# Side-chain substitutions in a minibinder against pyridoxamine 5'-phosphate oxidase

The binder covers a surface of *Saccharopolyspora* pyridoxamine 5'-phosphate oxidase made up of several strands, their neighboring loops and a helical flank. Aromatic and aliphatic side chains lie there among charged and polar ones.

Target sequence: MDVAMSAAEREAFLAEPWIGVLAVHDSRGDRAPLQTPVWYDYQPGGDVAVITGQANLKTRFIRESGRFTLCAQDPASPPRYVSVEGPVVAIDEHVDSGVREAMARRYLEPADVEKYLESTRGMAVDYIVIRMRPEHWSATDYGKLG

Starting binder, 74 residues: SSKEEAKEAVREVFKNFYDEVKDDPQFKNLEFDFDNPEDIKKFFKLLSKDDQKLLLKILEFVFFQNFDGYDDDE

Here is the predicted structure of the unmutated complex.
Amino acid sequence: MDVAMSAAEREAFLAEPWIGVLAVHDSRGDRAPLQTPVWYDYQPGGDVAVITGQANLKTRFIRESGRFTLCAQDPASPPRYVSVEGPVVAIDEHVDSGVREAMARRYLEPADVEKYLESTRGMAVDYIVIRMRPEHWSATDYGKLG
Amino acid sequence: SSKEEAKEAVREVFKNFYDEVKDDPQFKNLEFDFDNPEDIKKFFKLLSKDDQKLLLKILEFVFFQNFDGYDDDE
Repeated sequence: MDVAMSAAEREAFLAEPWIGVLAVHDSRGDRAPLQTPVWYDYQPGGDVAVITGQANLKTRFIRESGRFTLCAQDPASPPRYVSVEGPVVAIDEHVDSGVREAMARRYLEPADVEKYLESTRGMAVDYIVIRMRPEHWSATDYGKLG
Repeated sequence: SSKEEAKEAVREVFKNFYDEVKDDPQFKNLEFDFDNPEDIKKFFKLLSKDDQKLLLKILEFVFFQNFDGYDDDE
């Protein structure tokens, strides 16, 4: 299929600051996967990082299953999307301030970053960082048809 | 409960955001009790449109990071 992204293309796509949808097995049984929107960080060749609260359902289910999927899409036409899944390879039980700043700079205008960091500094004490190694990709660029 | 945690997260965001903007002239001689919903509304309405937009975006992402939207076990 000539609409498939190359490895370089899918990594470059995921490196852009899309709102990701994280999906994880719901360990309570008889449930579809839990899906939630997330900010994520990614650089080509690296791991997917998400920042989450320790008490979140997604955090519990990620710890229990040891893996998750991230899907990101360009909502414009023609459509493009990347879905990637793999094992969790690290959990940092406290979020480093450099990690929070890098995440904010990825998604916010430079003028807004400091207000975000200050407005959320007290809550960050409860945040952790989860890192997933990409293993399996599904990546499509329908712009290749035209 | 998750409802009380959400209320506390909103109050903390508002209080911290107020600390970032409290020297602006529209807040001169005003104090806010961020446990009081009417004071939260008053504070929000006094923000510039740009700061209103930013605060709503901050709240959206705080909810992404702190809550999942459903929790049958609470």

Binder helix 1 lies along target residues K115 to M123. Helix 3 runs from target L108 and D112 toward P37, W39 and Y127, and the acidic tail that follows reaches target L57, K58 and R28. Nothing here is measured in a laboratory: the structures and the effects of substitutions are all computed. Each candidate is made from, and compared with, the current lead, initially the starting binder.

## 1. Candidate F61G

Binder F61, in helix 3, rests against target W39. Replacing it with glycine leaves predicted affinity essentially unchanged, and the starting binder remains the lead. G61 only grazes target W39 and Y116, while binder E60 gains a hydrogen bond to W39, which may offset the lost ring contact.

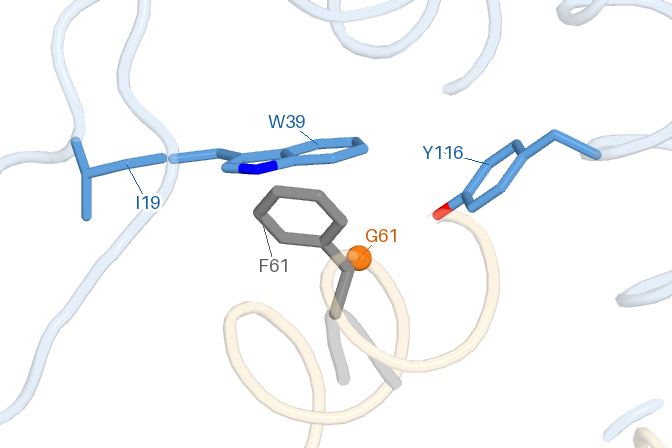
Binder F61G near target I19, W39 and Y116, with the old side chain in gray, the new one in orange and target residues in blue. These views use one predicted model apiece and draw its polar contacts as dashes; some don't hold up in repeat predictions, and the text doesn't count them.

## 2. Candidate F67P

Binder F67, in the tail, lightly brushes target N56 and K58. The calculation is indifferent to proline here, and it is not kept. P67 still brushes target N56, and binder E12 and E20 add contacts with the target's A124 backbone and K115, respectively. The ring probably contributes little.

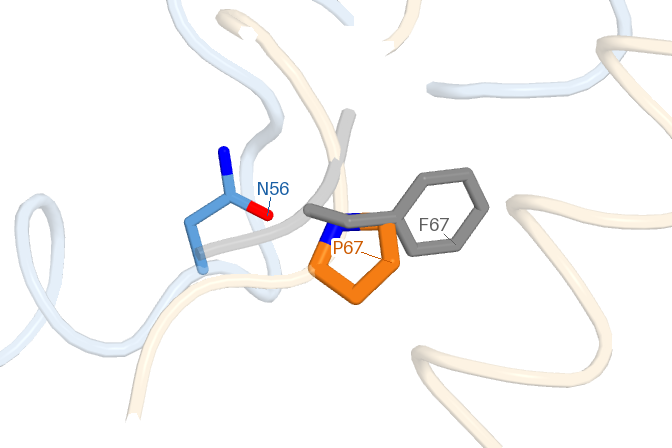
Binder F67P beside target N56.

## 3. Candidate Y18F, F61G

Binder Y18, in helix 1, has no persistent target contact, and F61 lies on target W39. The predicted effect of changing both is neutral, so neither is retained. F18 also stays clear of the target, and G61 skims target W39 and Y116. Set beside candidate 1, this suggests that the tyrosine hydroxyl is dispensable.

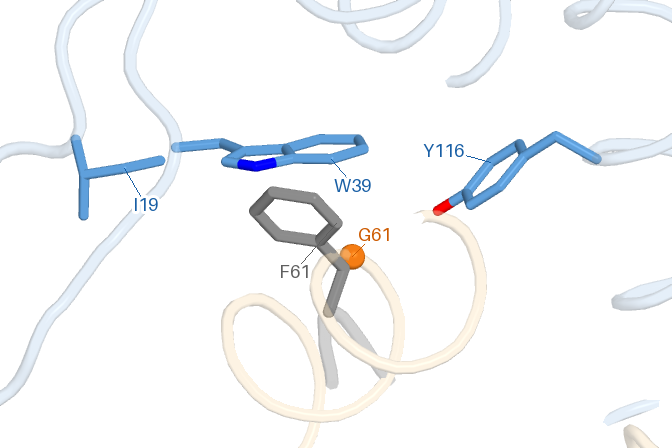
Binder F61G with target I19, W39 and Y116.

## 4. Candidate F61Y, D68L

Binder F61 contacts target W39. In the tail, D68 sits against target T36, N56 and L57, hydrogen-bonds to the backbone of L57 and K58, and forms a salt bridge with K58. Computed binding holds about level, and the lead stands.

Y61 contacts target W39 and Y116, but L68 only grazes target T36, P37 and N56, and binder D73 loses its salt bridge to target R28. The tyrosine may compensate for the lost polar bonds, or those bonds may matter less than they appear to.

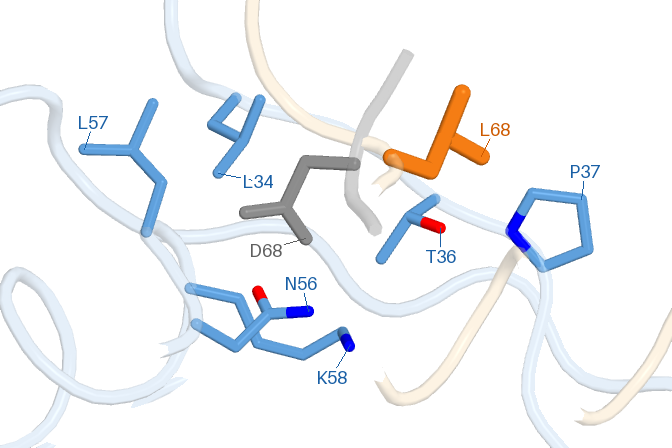
Binder D68L among target L34, T36, P37, N56, L57 and K58.

## 5. Candidate Y70E

Binder Y70, in the tail, makes no lasting contact with the target. Glutamate brings neither a predicted gain nor a loss and is set aside. E70 finds no steady partner either, which may explain the indifference, although binder N66 loses its packing on target Y127 and D73 its salt bridge to target R28.

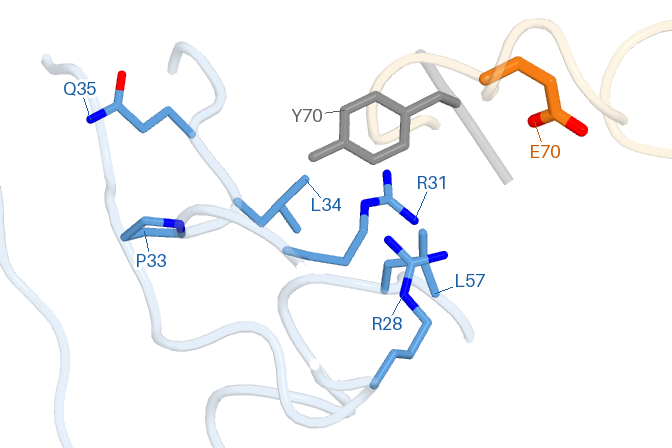
Binder Y70E near target R28, R31, L34 and L57.

## 6. Candidate E12K, E60Q

Binder E12, in helix 1, lies against target G122 and M123, while E60, in helix 3, has no stable contact. The pair is favored by the calculation and becomes the current lead.

K12 keeps the contact with target M123, Q60 hydrogen-bonds to target W39, and binder D73 settles against target L57. The new hydrogen bond could help, as could the removal of negative charge from an acidic binder, but the credit cannot be divided between the substitutions.

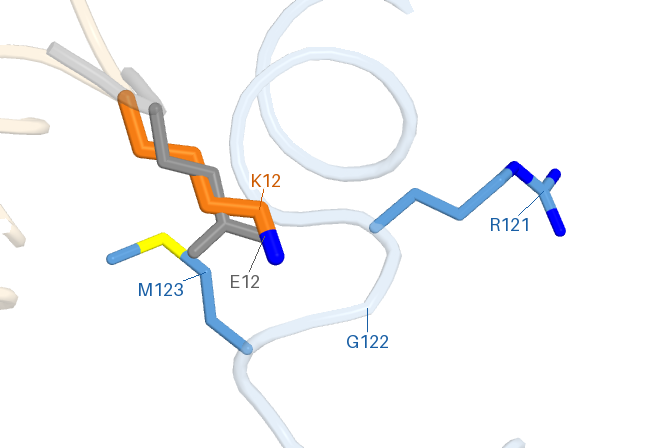
Binder E12K beside target R121, G122 and M123.

## 7. Candidate E20S, F61R

Binder E20, in helix 1, lies against the like-charged target E118, and F61 now contacts both target W39 and Y116. Predicted affinity hardly moves with serine and arginine in their places, and the lead is unchanged.

S20 removes the charge pairing but only brushes target K115, and R61 lies against the same aromatic residues as F61. Binder N16 and N66 gain contacts with target R121 and V125, while D73 leaves target L57. These shifts may cancel out.

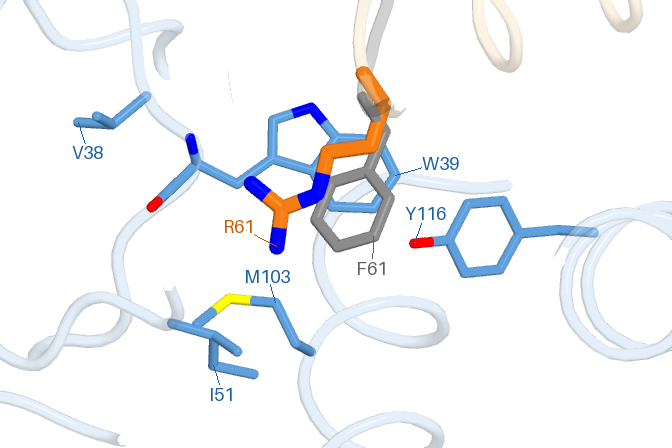
Binder F61R with target V38, W39, I51, M103 and Y116.

## 8. Candidate S2E

Binder S2, at the start of helix 1, has no steady contact with the target. The predicted effect of glutamate is negative, and it is dropped. E2 is likewise out of contact, and the only change at the interface is that binder D68 stops packing against target K58. The contacts offer no clear explanation.

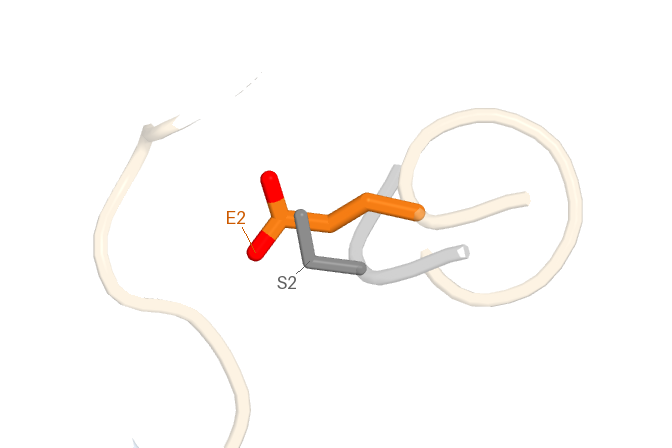
Binder S2E, with no target residue close enough to be drawn.

## 9. Candidate E20V

Binder E20, still beside target E118, is replaced by valine. Computed binding goes up, and this candidate takes over as the current lead.

V20 rests against target K115 and E118. Elsewhere, binder D72 gains a salt bridge to target R31 and F17 leaves target K115. Valine probably both relieves repulsion and covers the aliphatic parts of the neighboring target side chains. Serine in candidate 7 removed the charge without such packing, though it came with a second substitution.

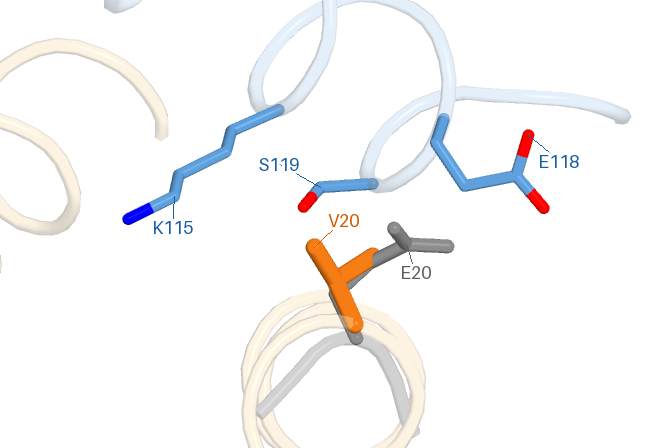
Binder E20V against target K115, E118 and S119.

## 10. Candidate F61L

Leucine replaces binder F61, which lies on target W39 and Y116. The result is a predicted loss, and the lead keeps phenylalanine.

L61 touches the same residues, but binder V62 loses target M123, and N66 loses both its hydrogen bond and its packing with target Y127. Since glycine, tyrosine and arginine appeared in neutral candidates, size alone is not the explanation. The branched side chain may instead disturb how the end of helix 3 sits.

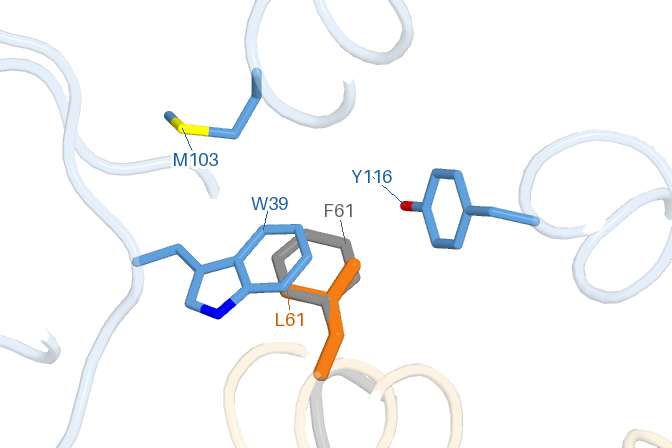
Binder F61L with target W39, M103 and Y116.

## 11. Candidate V21E, L54D

Binder V21, in helix 1, just reaches target K115, and L54, in helix 3, nestles against target L108, D112 and K115. With both made acidic, predicted affinity decreases sharply, and the pair is discarded.

E21 remains marginal, whereas D54 gives up target L108 and K115 and places its charge next to target D112. Binder K12 and V13 also lose target M123, and F64 loses target W39. Repulsion and lost nonpolar packing at position 54 are the likeliest causes, although neither substitution is tested alone.

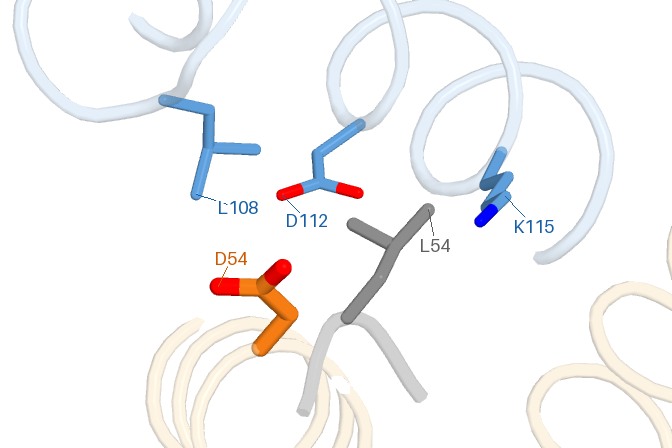
Binder L54D beside target L108, D112 and K115.

## 12. Candidate F64K

Binder F64, late in helix 3, lies on target I19, P37, V38 and W39, and its backbone hydrogen-bonds to target K58. Lysine is strongly disfavored by the calculation and is not adopted.

K64 hydrogen-bonds to target T36, and its backbone bonds to target N56 and K58, but the hydrophobic packing disappears. Binder N66 also loses its hydrogen bond to target Y127. The new polar bonds apparently cannot replace a ring covering this nonpolar patch.

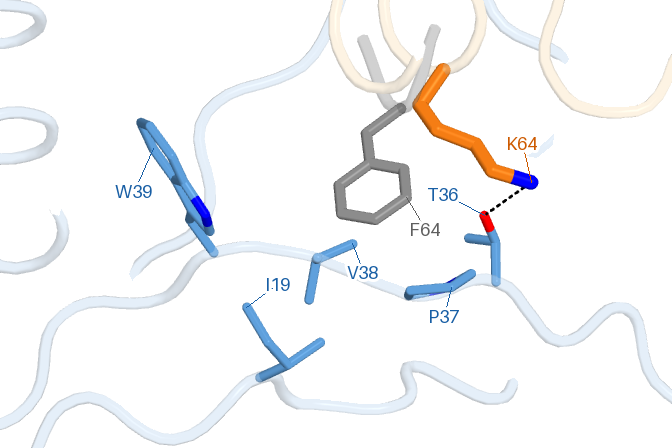
Binder F64K with target I19, T36, P37, V38 and W39.

## 13. Candidate K12I

Binder K12, which lies against target M123, becomes isoleucine. Computed binding goes down, so lysine stays.

I12 only skims target S119, R121 and M123. Binder N16, F17 and I58 gain contacts, but the distant D72 and D73 lose their salt bridges to target R31 and R28. A long, flexible side chain may reach M123 better than a β-branched one, since both glutamate and lysine pack there.

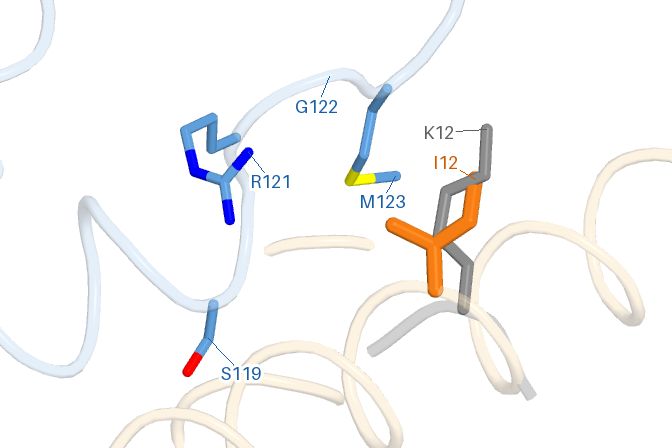
Binder K12I near target S119, R121, G122 and M123.

## 14. Candidate F61G, D73N

Binder F61 contacts target W39 and Y116, while D73 forms a salt bridge with target R28 and touches target L57. The combination has no clear predicted effect and is not carried forward. G61 just grazes target W39, N73 holds target R28 through a hydrogen bond only, and binder I58 gains contact with target S119. The changes could be individually minor or could offset each other.

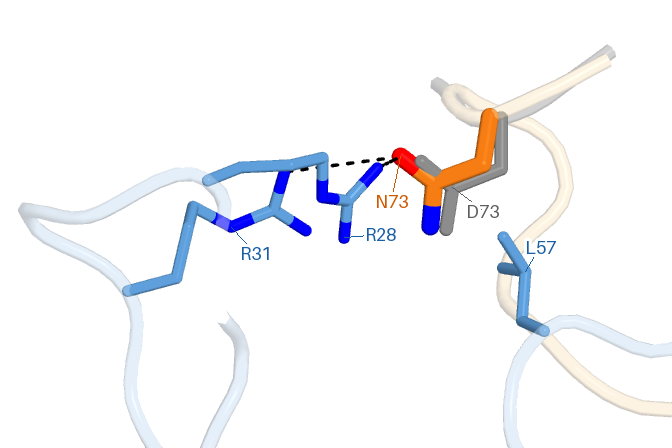
Binder D73N with target R28, R31 and L57.

## 15. Candidate F61G

Binder F61, on target W39 and Y116, is changed to glycine with D73 left intact. Predicted affinity increases, making this the current lead.

G61 scarcely meets target W39, and binder K57 gains contact with target Y107. Removing the ring may let helix 3 settle differently, but the contacts do not explain why the same change was neutral in the starting binder. Comparison with candidate 14 suggests that D73N cancels the gain, plausibly by giving up the salt bridge.

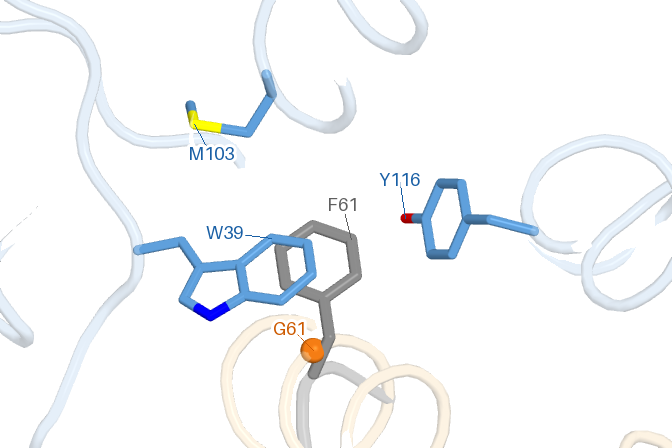
Binder F61G near target W39, M103 and Y116.

## 16. Candidate G69F

Binder G69, in the tail, lightly touches target L34 and L57. Phenylalanine produces a large predicted loss, and glycine is retained.

F69 finds no steady contact, binder Q60 loses its hydrogen bond to target W39, and D73 leaves target L57. The tail may need glycine's small size or backbone freedom to lie along the target.

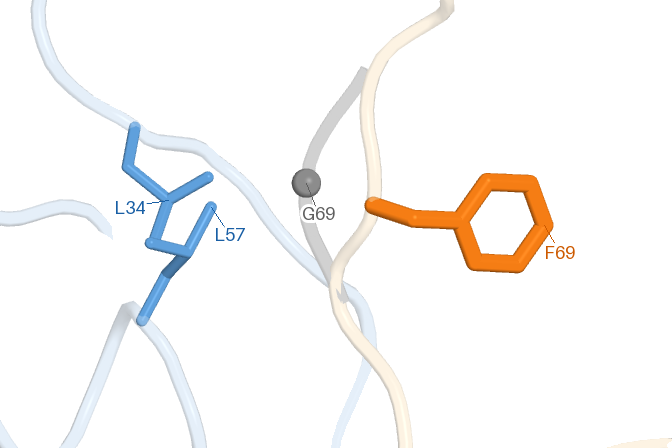
Binder G69F near target L34 and L57.

## 17. Candidate N66M, Y70E

Binder N66, at the end of helix 3, packs against and hydrogen-bonds to target Y127, and Y70 now rests on target L34. The calculation disfavors the double substitution, leaving the lead in place.

M66 touches target Y127 without the hydrogen bond, and E70 shifts to target L57. Binder D72 and D73 lose their salt bridges to target R31 and R28. Y70E was neutral in candidate 5, but the tyrosine had no steady contact then, so either substitution could be responsible.

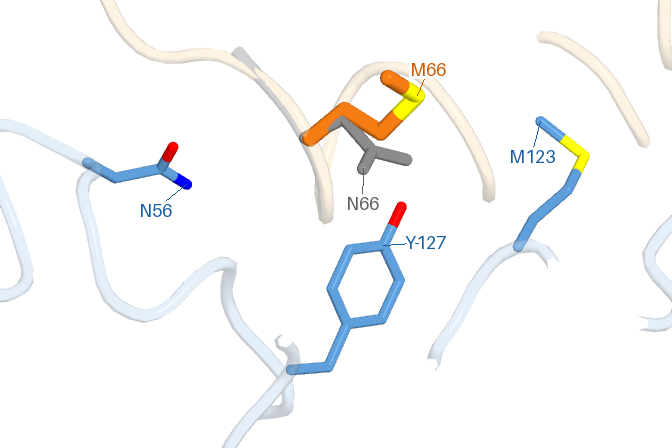
Binder N66M with target N56, M123 and Y127.

## 18. Candidate F14S, I40L

Binder F14, in helix 1, and I40, in helix 2, both lack steady target contacts. The predicted effect of replacing them is positive, and both substitutions enter the lead.

Neither S14 nor L40 engages the target. Binder K57 gains a hydrogen bond to the backbone of target Y107, while K57 and Q60 both lose contact with target W39. An adjustment in the binder's own helix packing is possible, but the contacts do not establish the cause or distinguish between the substitutions.

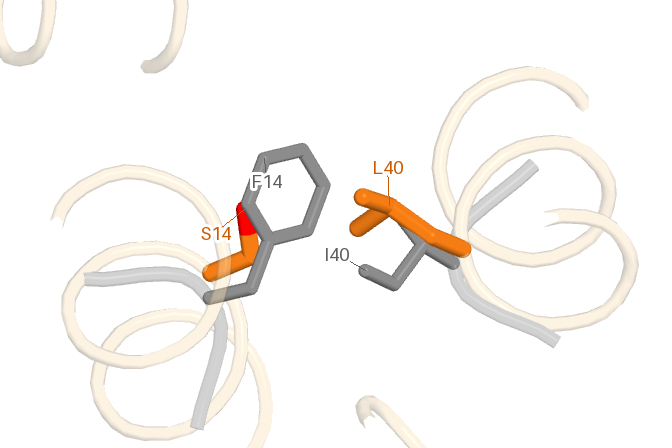
Binder F14S and I40L, with no target residue near enough to be drawn.

## What the predictions favor at this site

Candidate 18 is the best design overall, carrying E12K, F14S, E20V, I40L, E60Q and F61G. Its computed binding is far above that of the starting binder, and its interface is modelled with confidence.

Final binder: SSKEEAKEAVRKVSKNFYDVVKDDPQFKNLEFDFDNPEDLKKFFKLLSKDDQKLLLKILQGVFFQNFDGYDDDE

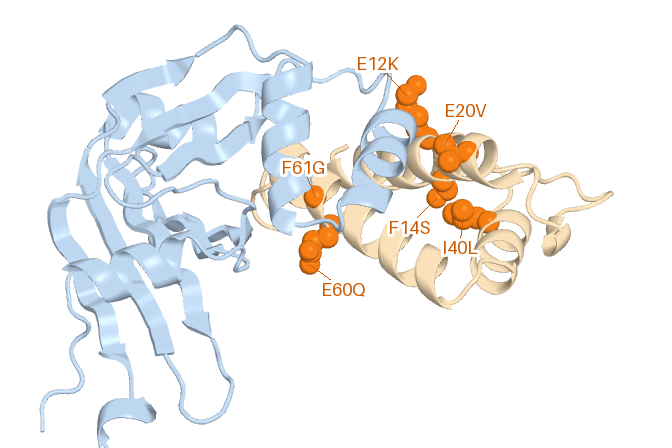
The final complex, with the target in pale blue, the binder in pale orange and side chains that differ from the start as orange spheres.

The predictions favor nonpolar side chains at the main packing sites: phenylalanine at binder position 64 over target I19, P37, V38 and W39, valine at 20 against target K115 and E118, and probably leucine at 54 beside target D112 and K115. Lysine is preferred to isoleucine at binder position 12, next to target M123. Glycine suits binder position 69, and also 61 once E12K, E60Q and E20V are present.

Polar contacts surround this packing. Binder N16, K57 and Q65 hydrogen-bond to the target backbone, and N66 to target Y127. Binder D19, D51, D68, D72 and D73 pair with target R121, K115, K58, R31 and R28, respectively. Most of these are not tested individually, and D68 is replaced in one candidate without a net predicted loss.

The calculations argue against acidic side chains facing target D112 or E118, lysine in place of binder F64, leucine at binder position 61 and a bulky ring at 69. Positions away from the target also shift predicted affinity in either direction, so they should not be assumed free to vary.